Fitting a minibinder to an HTH asnC-type domain-containing protein

How does a helical binder grip a surface where acidic, basic and nonpolar side chains lie beside exposed backbone? This site on an HTH asnC-type domain-containing protein poses that problem to a 70-residue minibinder.

Target sequence: MTKHHDEEDEDRSPILEATDRHILALLEKDGRMSWTELGHQTGLSTSAAQQRVKRLEAKGIITGYHATLNLEAIGAGITAFIFLNPIDPEEDETIPGILRTFPEVRGCHSIAGAASYLARVQAPSAGHLDQLLTRIRKECLCGTETVVVLDTMFDDLGMLGTR

Starting binder: MTPEELRALVRRLLAEAIARHPPSLEEARKIFLASYRANSDNFDDTSDADFNELREIVIDTLEAHKRRLQ

A model of the two together, with the target as the first chain:
């Protein structure tokens, strides 16, 4: 009987088992991998693989599945990073909520240096980016410094635990 | 607006907020920010360097007000 470990996933620890880490690594690379292939690569039956993935989803460890897109091919190829500096650093808490209303803003990070934010934006043209910056400065009551990405050499997917 | 006119505007808005005798620094900030937002069109083309000067005026003025509240 070769299936004992398939039915022994009883660890409710926040630390992931080796098999769970392997499943996550495979799905980061191919989120459309079949349950059968996932089981083959991890030493699990198809049903055990499915059960583990569903458990990872239920625990919120897998939060979703998305296509990754070639943004240049679809006409949205300008990537820029915007540093935001509010007029009053003590009242900067509203900025993430405001930035969330801009569809061009794809990420927003509080960065070291207190109260400053870094936003990642995608825009279809330099003119659009310029108009976006004006709207952000006005809505967020902030100054901006912008770095336009010339080319992306690589951009890793998902989980950052492995090298 | 010129950079000098923007500095004068920001100083005026701060002075108006303080003249309301807010009970705390937090209330002074809220009054100033509401009036700054109401004037936001004037800041559309402010350079980073000019904006940093406005920001310093705000910081310095509110810090001075905090000391008077003590």
């Amino acid at each position: 009987m070769t299936k004992h470990h398939d039915e022994e996933d009883e660890d409710r620890s926040p630390i992931l088992e080796a098999t769970d880490r392997h499943i996550l690594a495979l799905l980061e690379k191919d989120g459309r991998m079949s349950w059968t292939e996932l089981g083959h690569q991890t030493g699990l039956s198809t049903s055990a693989a499915q059960q583990r993935v569903k458990r990872l989803e239920a625990k919120g460890i897998i939060t979703g599945y998305h296509a990754t897109l070639n943004l240049e091919a679809i006409g949205a190829g300008i990537t820029a990073f915007i540093f935001l500096n509010p007029i009053d650093p003590e009242e900067d808490e509203t900025i993430p909520g405001i930035l969330r209303t801009f569809p061009e803003v794809r990420g927003c990070h509080s960065i070291a240096g207190a109260a400053s934010y870094l936003a990642r934006v995608q825009a279809p043209s330099a003119g659009h980016l310029d108009q976006l910056l004006t709207r952000i400065r006005k809505e967020c009551l902030c100054g901006t410094e912008t770095v336009v990405v010339l080319d992306t050499m690589f951009d890793d997917l998902g989980m950052l635990g492995t090298r | 607006m010129t950079p000098e006119e923007l500095r004068a505007l920001v100083r005026r808005l701060l002075a108006e907020a303080i003249a309301r005798h807010p009970p705390s620094l937090e209330e002074a900030r809220k009054i100033f920010l509401a009036s700054y937002r109401a004037n936001s069109d004037n800041f559309d083309d402010t350079s980073d360097a000019d904006f940093n000067e406005l920001r310093e005026i705000v910081i310095d003025t509110l810090e001075a007000h905090k000391r008077r509240l003590q």

All structures and outcomes here are computed predictions, not laboratory measurements. Each design alters the parent, meaning the best binder so far.

Design 1. Problem: Binder D48, in helix 3, lies near the target's E145, another negative charge. Does D48W help or hurt predicted binding? Solution: It hurts. The variant cannot be docked with confidence, perhaps because tryptophan's bulk outweighs any relief from repulsion.

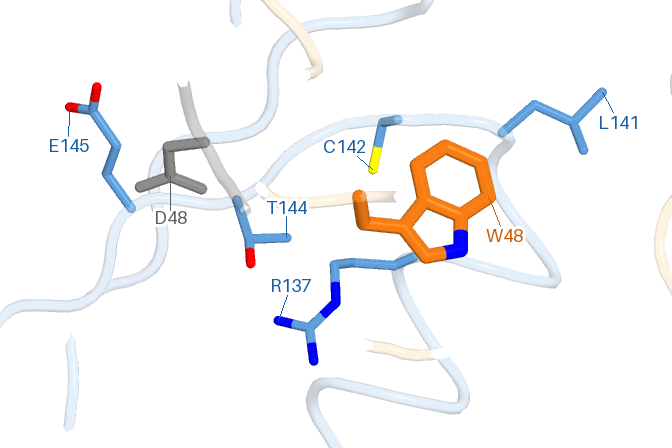
D48W on the parent's pose near target T144 and E145, with the old side chain gray, the new one orange and target residues blue. The close-ups each come from a single predicted structure, whose polar contacts are dashed; only those that persist from model to model count as bonds in the text.

Design 2. Problem: Binder R29, in helix 2, rests against target D88, E90 and E91, forming a salt bridge with D88. Imagine R29F: how would predicted affinity compare? Solution: It is lower, with no reliable binding arrangement. A nonpolar ring probably makes a poor partner for this acidic patch.

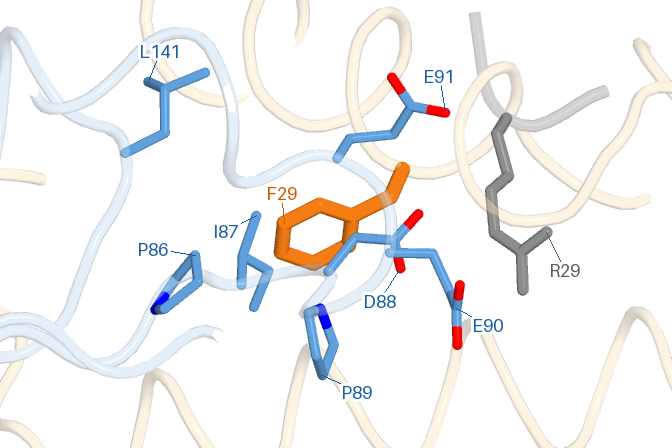
R29F on the parent's pose, with target D88, E90 and E91.

Design 3. Problem: Binder F51, in helix 3, nestles against target P86, I87, C142 and G143. Is F51T predicted to bind more tightly or more loosely? Solution: More loosely. Its placement is uncertain, and small, polar threonine likely cannot cover this largely nonpolar surface.

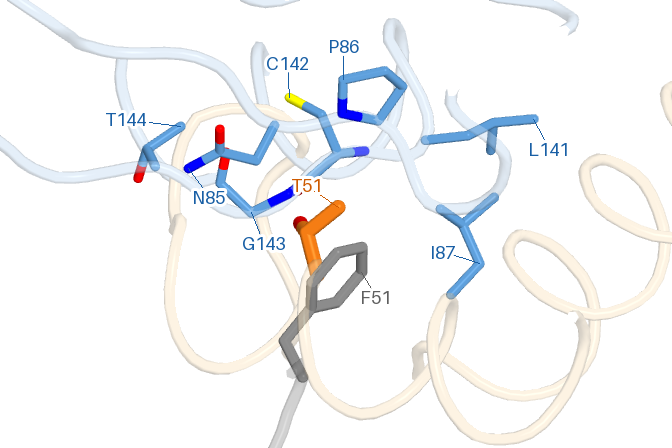
F51T on the parent's pose, with target P86, I87, C142 and G143.

Design 4. Problem: Binder D41, in helix 2, forms a salt bridge with target K138. Is D41A expected to bind worse? Solution: No, comparably, and the parent stays. A41 makes no lasting contact, and binder D48 no longer sits close to target E145. The bridge may be worth little, or reduced repulsion may offset its loss.

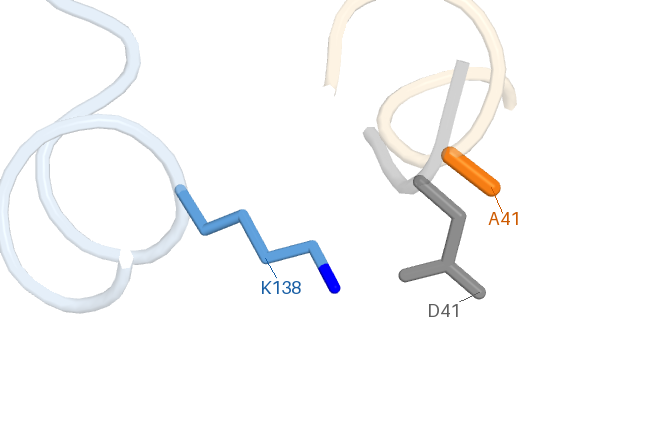
D41A beside target K138.

Design 5. Problem: Binder R55, in helix 3, hydrogen-bonds to the target's P86 backbone and touches I87 and P89. Would R55F improve predicted binding? Solution: No, it is a setback. No dependable complex emerges, plausibly because a phenyl ring cannot donate that hydrogen bond.

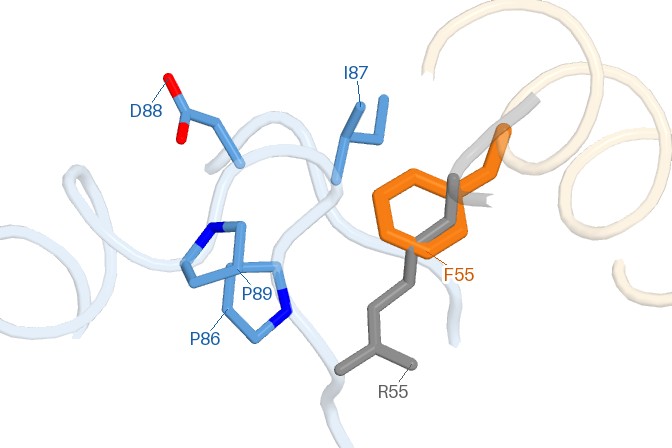
R55F with target P86, I87 and P89.

Design 6. Problem: Binder R29 pairs with target D88. Does reversing its charge with R29D help or hurt modelled binding? Solution: It hurts, leaving the docking unresolved. Aspartate gives up the salt bridge and presumably repels the target's acids.

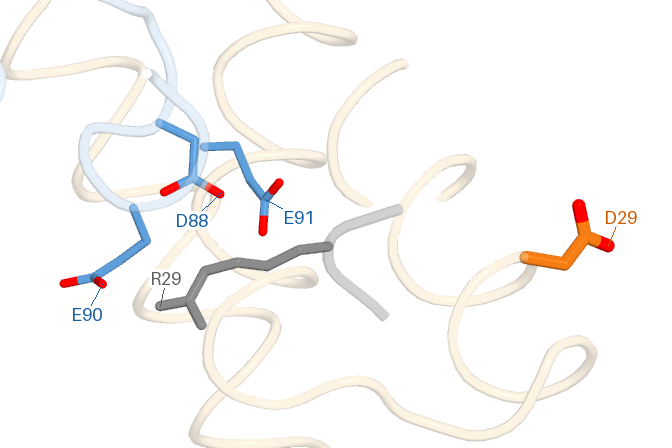
R29D on the parent's pose, with target D88, E90 and E91.

Design 7. Problem: Imagine R29N, which offers those same target acids a neutral amide in place of arginine. How would expected affinity compare? Solution: It is lower, and the interface is uncertain. Aromatic, acidic and neutral polar replacements all lose, suggesting that arginine's charge, reach or both matter.

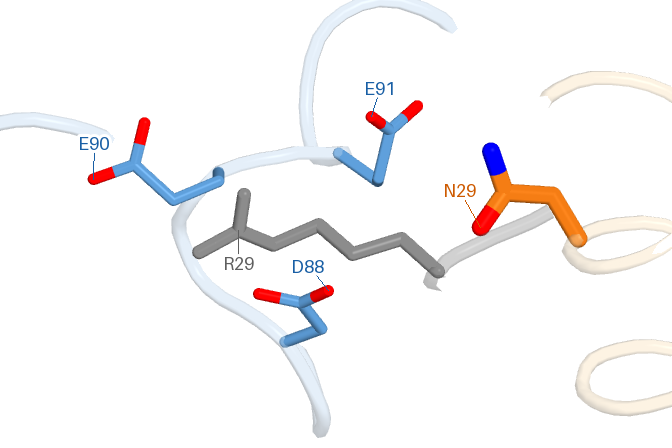
R29N on the parent's pose, with target D88, E90 and E91.

Design 8. Problem: F51I puts a branched hydrocarbon where the binder's ring meets target I87 and C142. Is predicted binding tighter or looser? Solution: Looser, with no trustworthy placement. Being nonpolar is apparently not enough here.

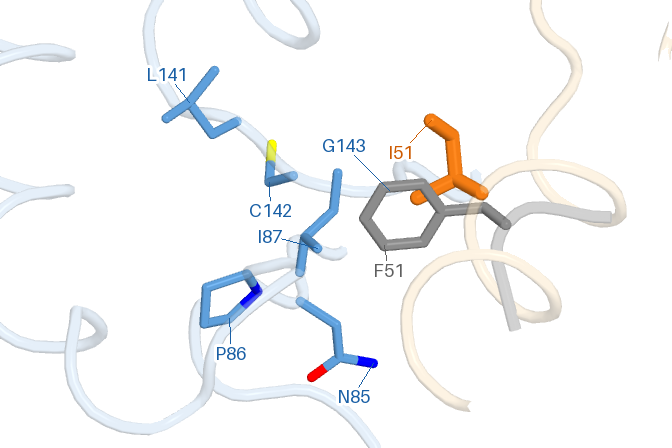
F51I with target P86, I87, C142 and G143.

Design 9. Problem: Binder L33, in helix 2, touches target E91, while binder I59, in helix 3, touches target P89. Is L33F/I59Y predicted to bind worse? Solution: Yes, and no clear binding mode appears. The larger rings may crowd the interface, but neither change can be blamed individually.

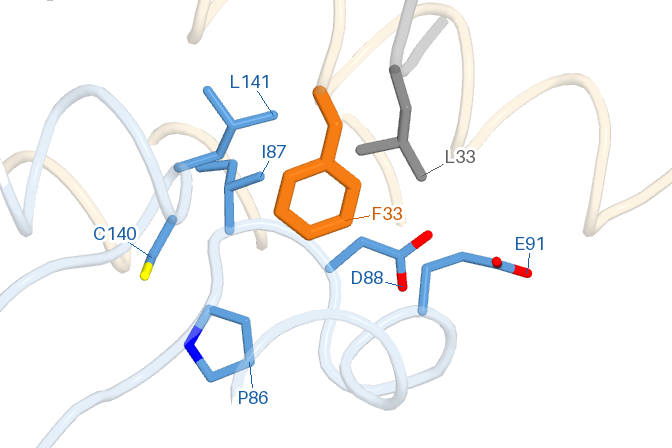
L33F on the parent's pose, with target I87, E91 and L141.

Design 10. Problem: Binder R37, in helix 2, leans on target L141. Would R37H improve computed binding? Solution: No, it is a sideways step and is not kept. H37 touches target K138 and L141, while binder R55 loses its contact with target I87. Histidine seems able to supply comparable packing.

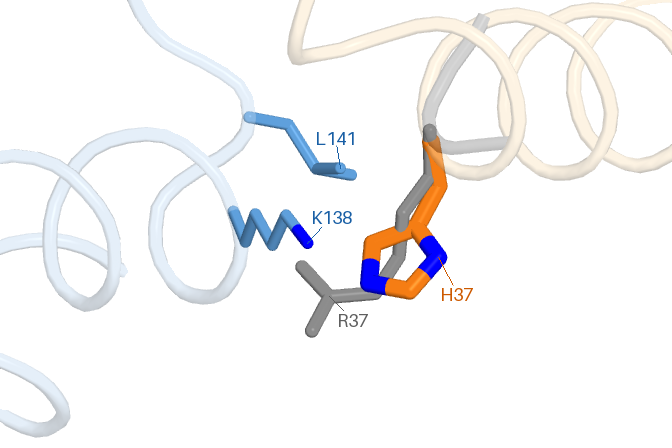
R37H with target K138 and L141, the parent laid onto the new pose.

Design 11. Problem: In helix 3, binder D48 neighbours target E145, and binder L62 only grazes target D88. Does D48W/L62M help or hurt predicted binding? Solution: It hurts, and the docking is unreliable. D48W also loses alone, so tryptophan is the likely cause, and methionine does not rescue it.

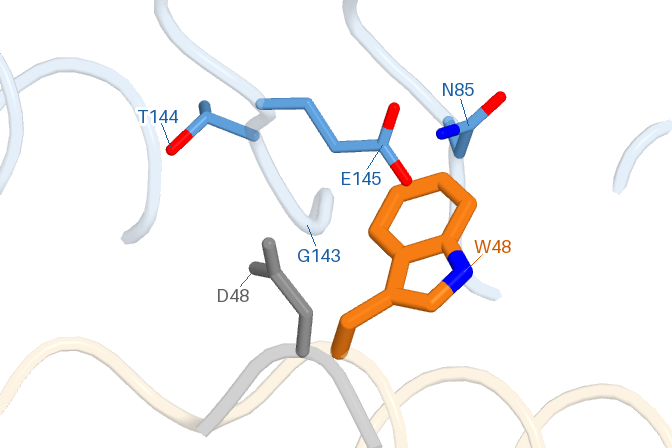
D48W on the parent's pose, with target N85, T144 and E145.

Design 12. Problem: Imagine F51L, with leucine replacing the ring that covers target P86, I87, C142 and G143. How would modelled affinity compare? Solution: It is lower, again without a settled interface. Together with threonine and isoleucine, this suggests a need for phenylalanine's size and flat face.

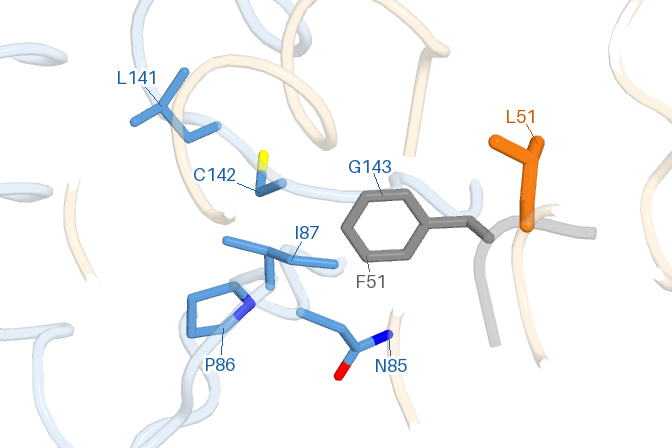
F51L on the parent's pose, with target P86, I87, C142 and G143.

Design 13. Problem: Binder D44, in helix 2, just brushes target R137 and K138. Is D44A predicted to bind more tightly or more loosely? Solution: Far more tightly, and it becomes the parent. A44 packs against K138, and its backbone hydrogen-bonds to R137. Binder D45 gains a salt bridge with R137 and a hydrogen bond to target T134, although binder E26 now approaches the like-charged target E91. Small, helix-friendly alanine may let this segment settle against the target, with the neighbouring aspartate better placed for charge pairing.

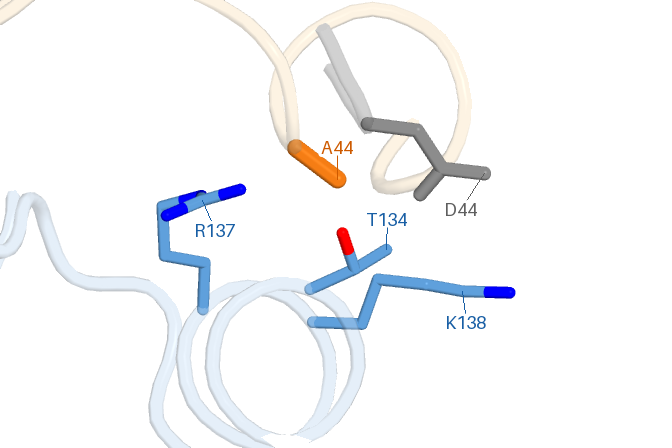
D44A with target T134, R137 and K138.

Design 14. Problem: Binder I31, in helix 2, has no persistent target contact, while binder D48 presses against the acidic target E145. Is I31A/D48N expected to bind worse? Solution: No, better, and both changes carry forward. A31 stays out of the interface, and N48 lightly touches target T144 and E145. Relief of repulsion is a plausible reason, though neither change is tested alone.

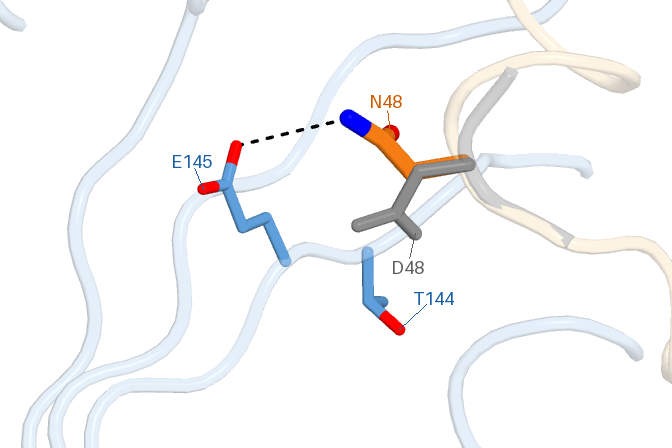
D48N with target T144 and E145.

Design 15. Problem: Binder N48 only skims target T144 and E145. Would N48L improve predicted binding? Solution: Yes, and this becomes the parent. L48 packs against target A115 and E145, with a backbone hydrogen bond to E145. Binder L33 now reaches target L141. Binder R37 lies against target K138 and hydrogen-bonds to its backbone instead of that of E139. The binder's D41 salt bridge and A44 hydrogen bond are lost. Leucine probably adds packing without aspartate's charge or tryptophan's bulk.

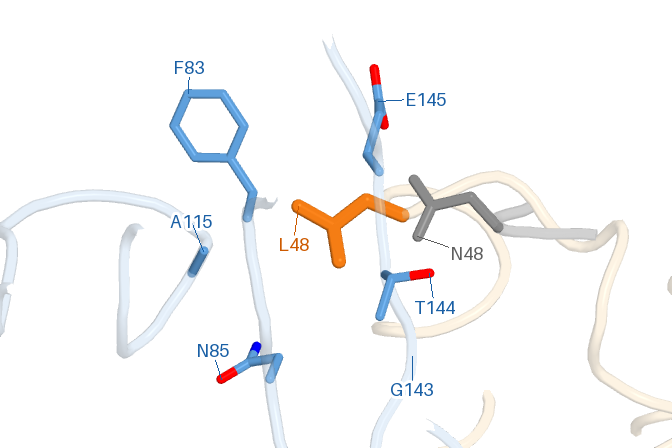
N48L with target F83, A115 and E145.

Design 16. Problem: Binder P23 sits in a loop with no regular target contact. Does P23D help or hurt predicted binding? Solution: Neither, so the parent stays. D23 does not engage the target either, which likely explains the similar result.

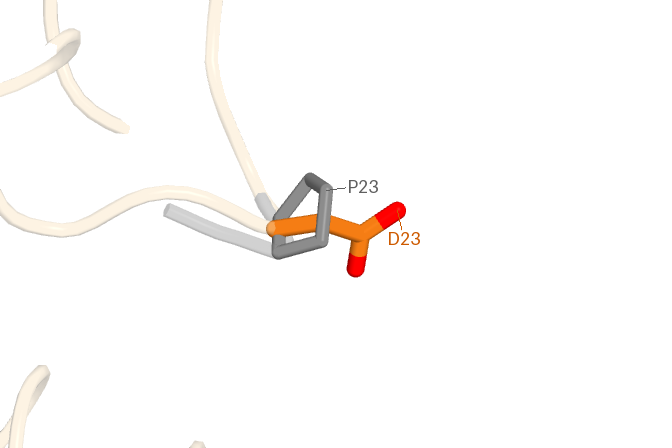
P23D, with no target residue near enough to draw.

The best overall is design 15, which carries I31A/D44A/D48L relative to the start. It is predicted to bind far better than the starting binder, through a confidently modelled interface.

Final binder: MTPEELRALVRRLLAEAIARHPPSLEEARKAFLASYRANSDNFADTSLADFNELREIVIDTLEAHKRRLQ

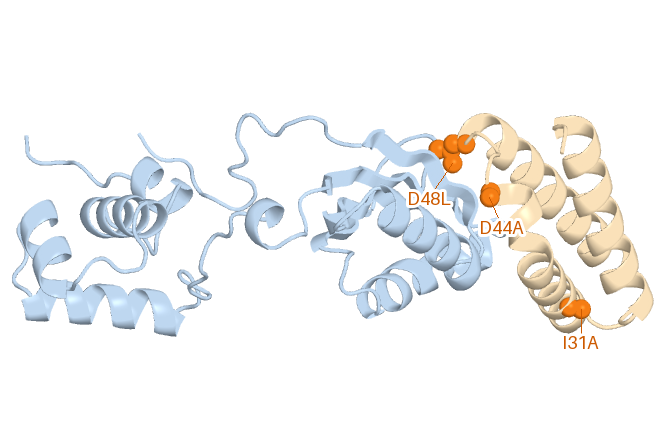
The final complex, with the target pale blue, the binder pale orange and side chains that differ from the start as orange spheres.

What does this target want? The predictions favor binder F51 over the target's P86, I87, C142 and G143, binder R29 at the acidic patch around D88, and binder R55 at the P86 backbone. Around them, binder F32, Y36 and V58 cover target I87, and binder N52 hydrogen-bonds to target N85 and the A114 backbone, though these binder positions are untested.

The predictions also favor a small, uncharged alanine at binder position 44 and a medium-sized nonpolar leucine at 48, while positions 23, 37 and 41 tolerate the replacements tried. They argue against shrinking F51, giving up R29 or R55, enlarging L33 and I59 together, or placing an acid or a bulky tryptophan at position 48, opposite the target's E145.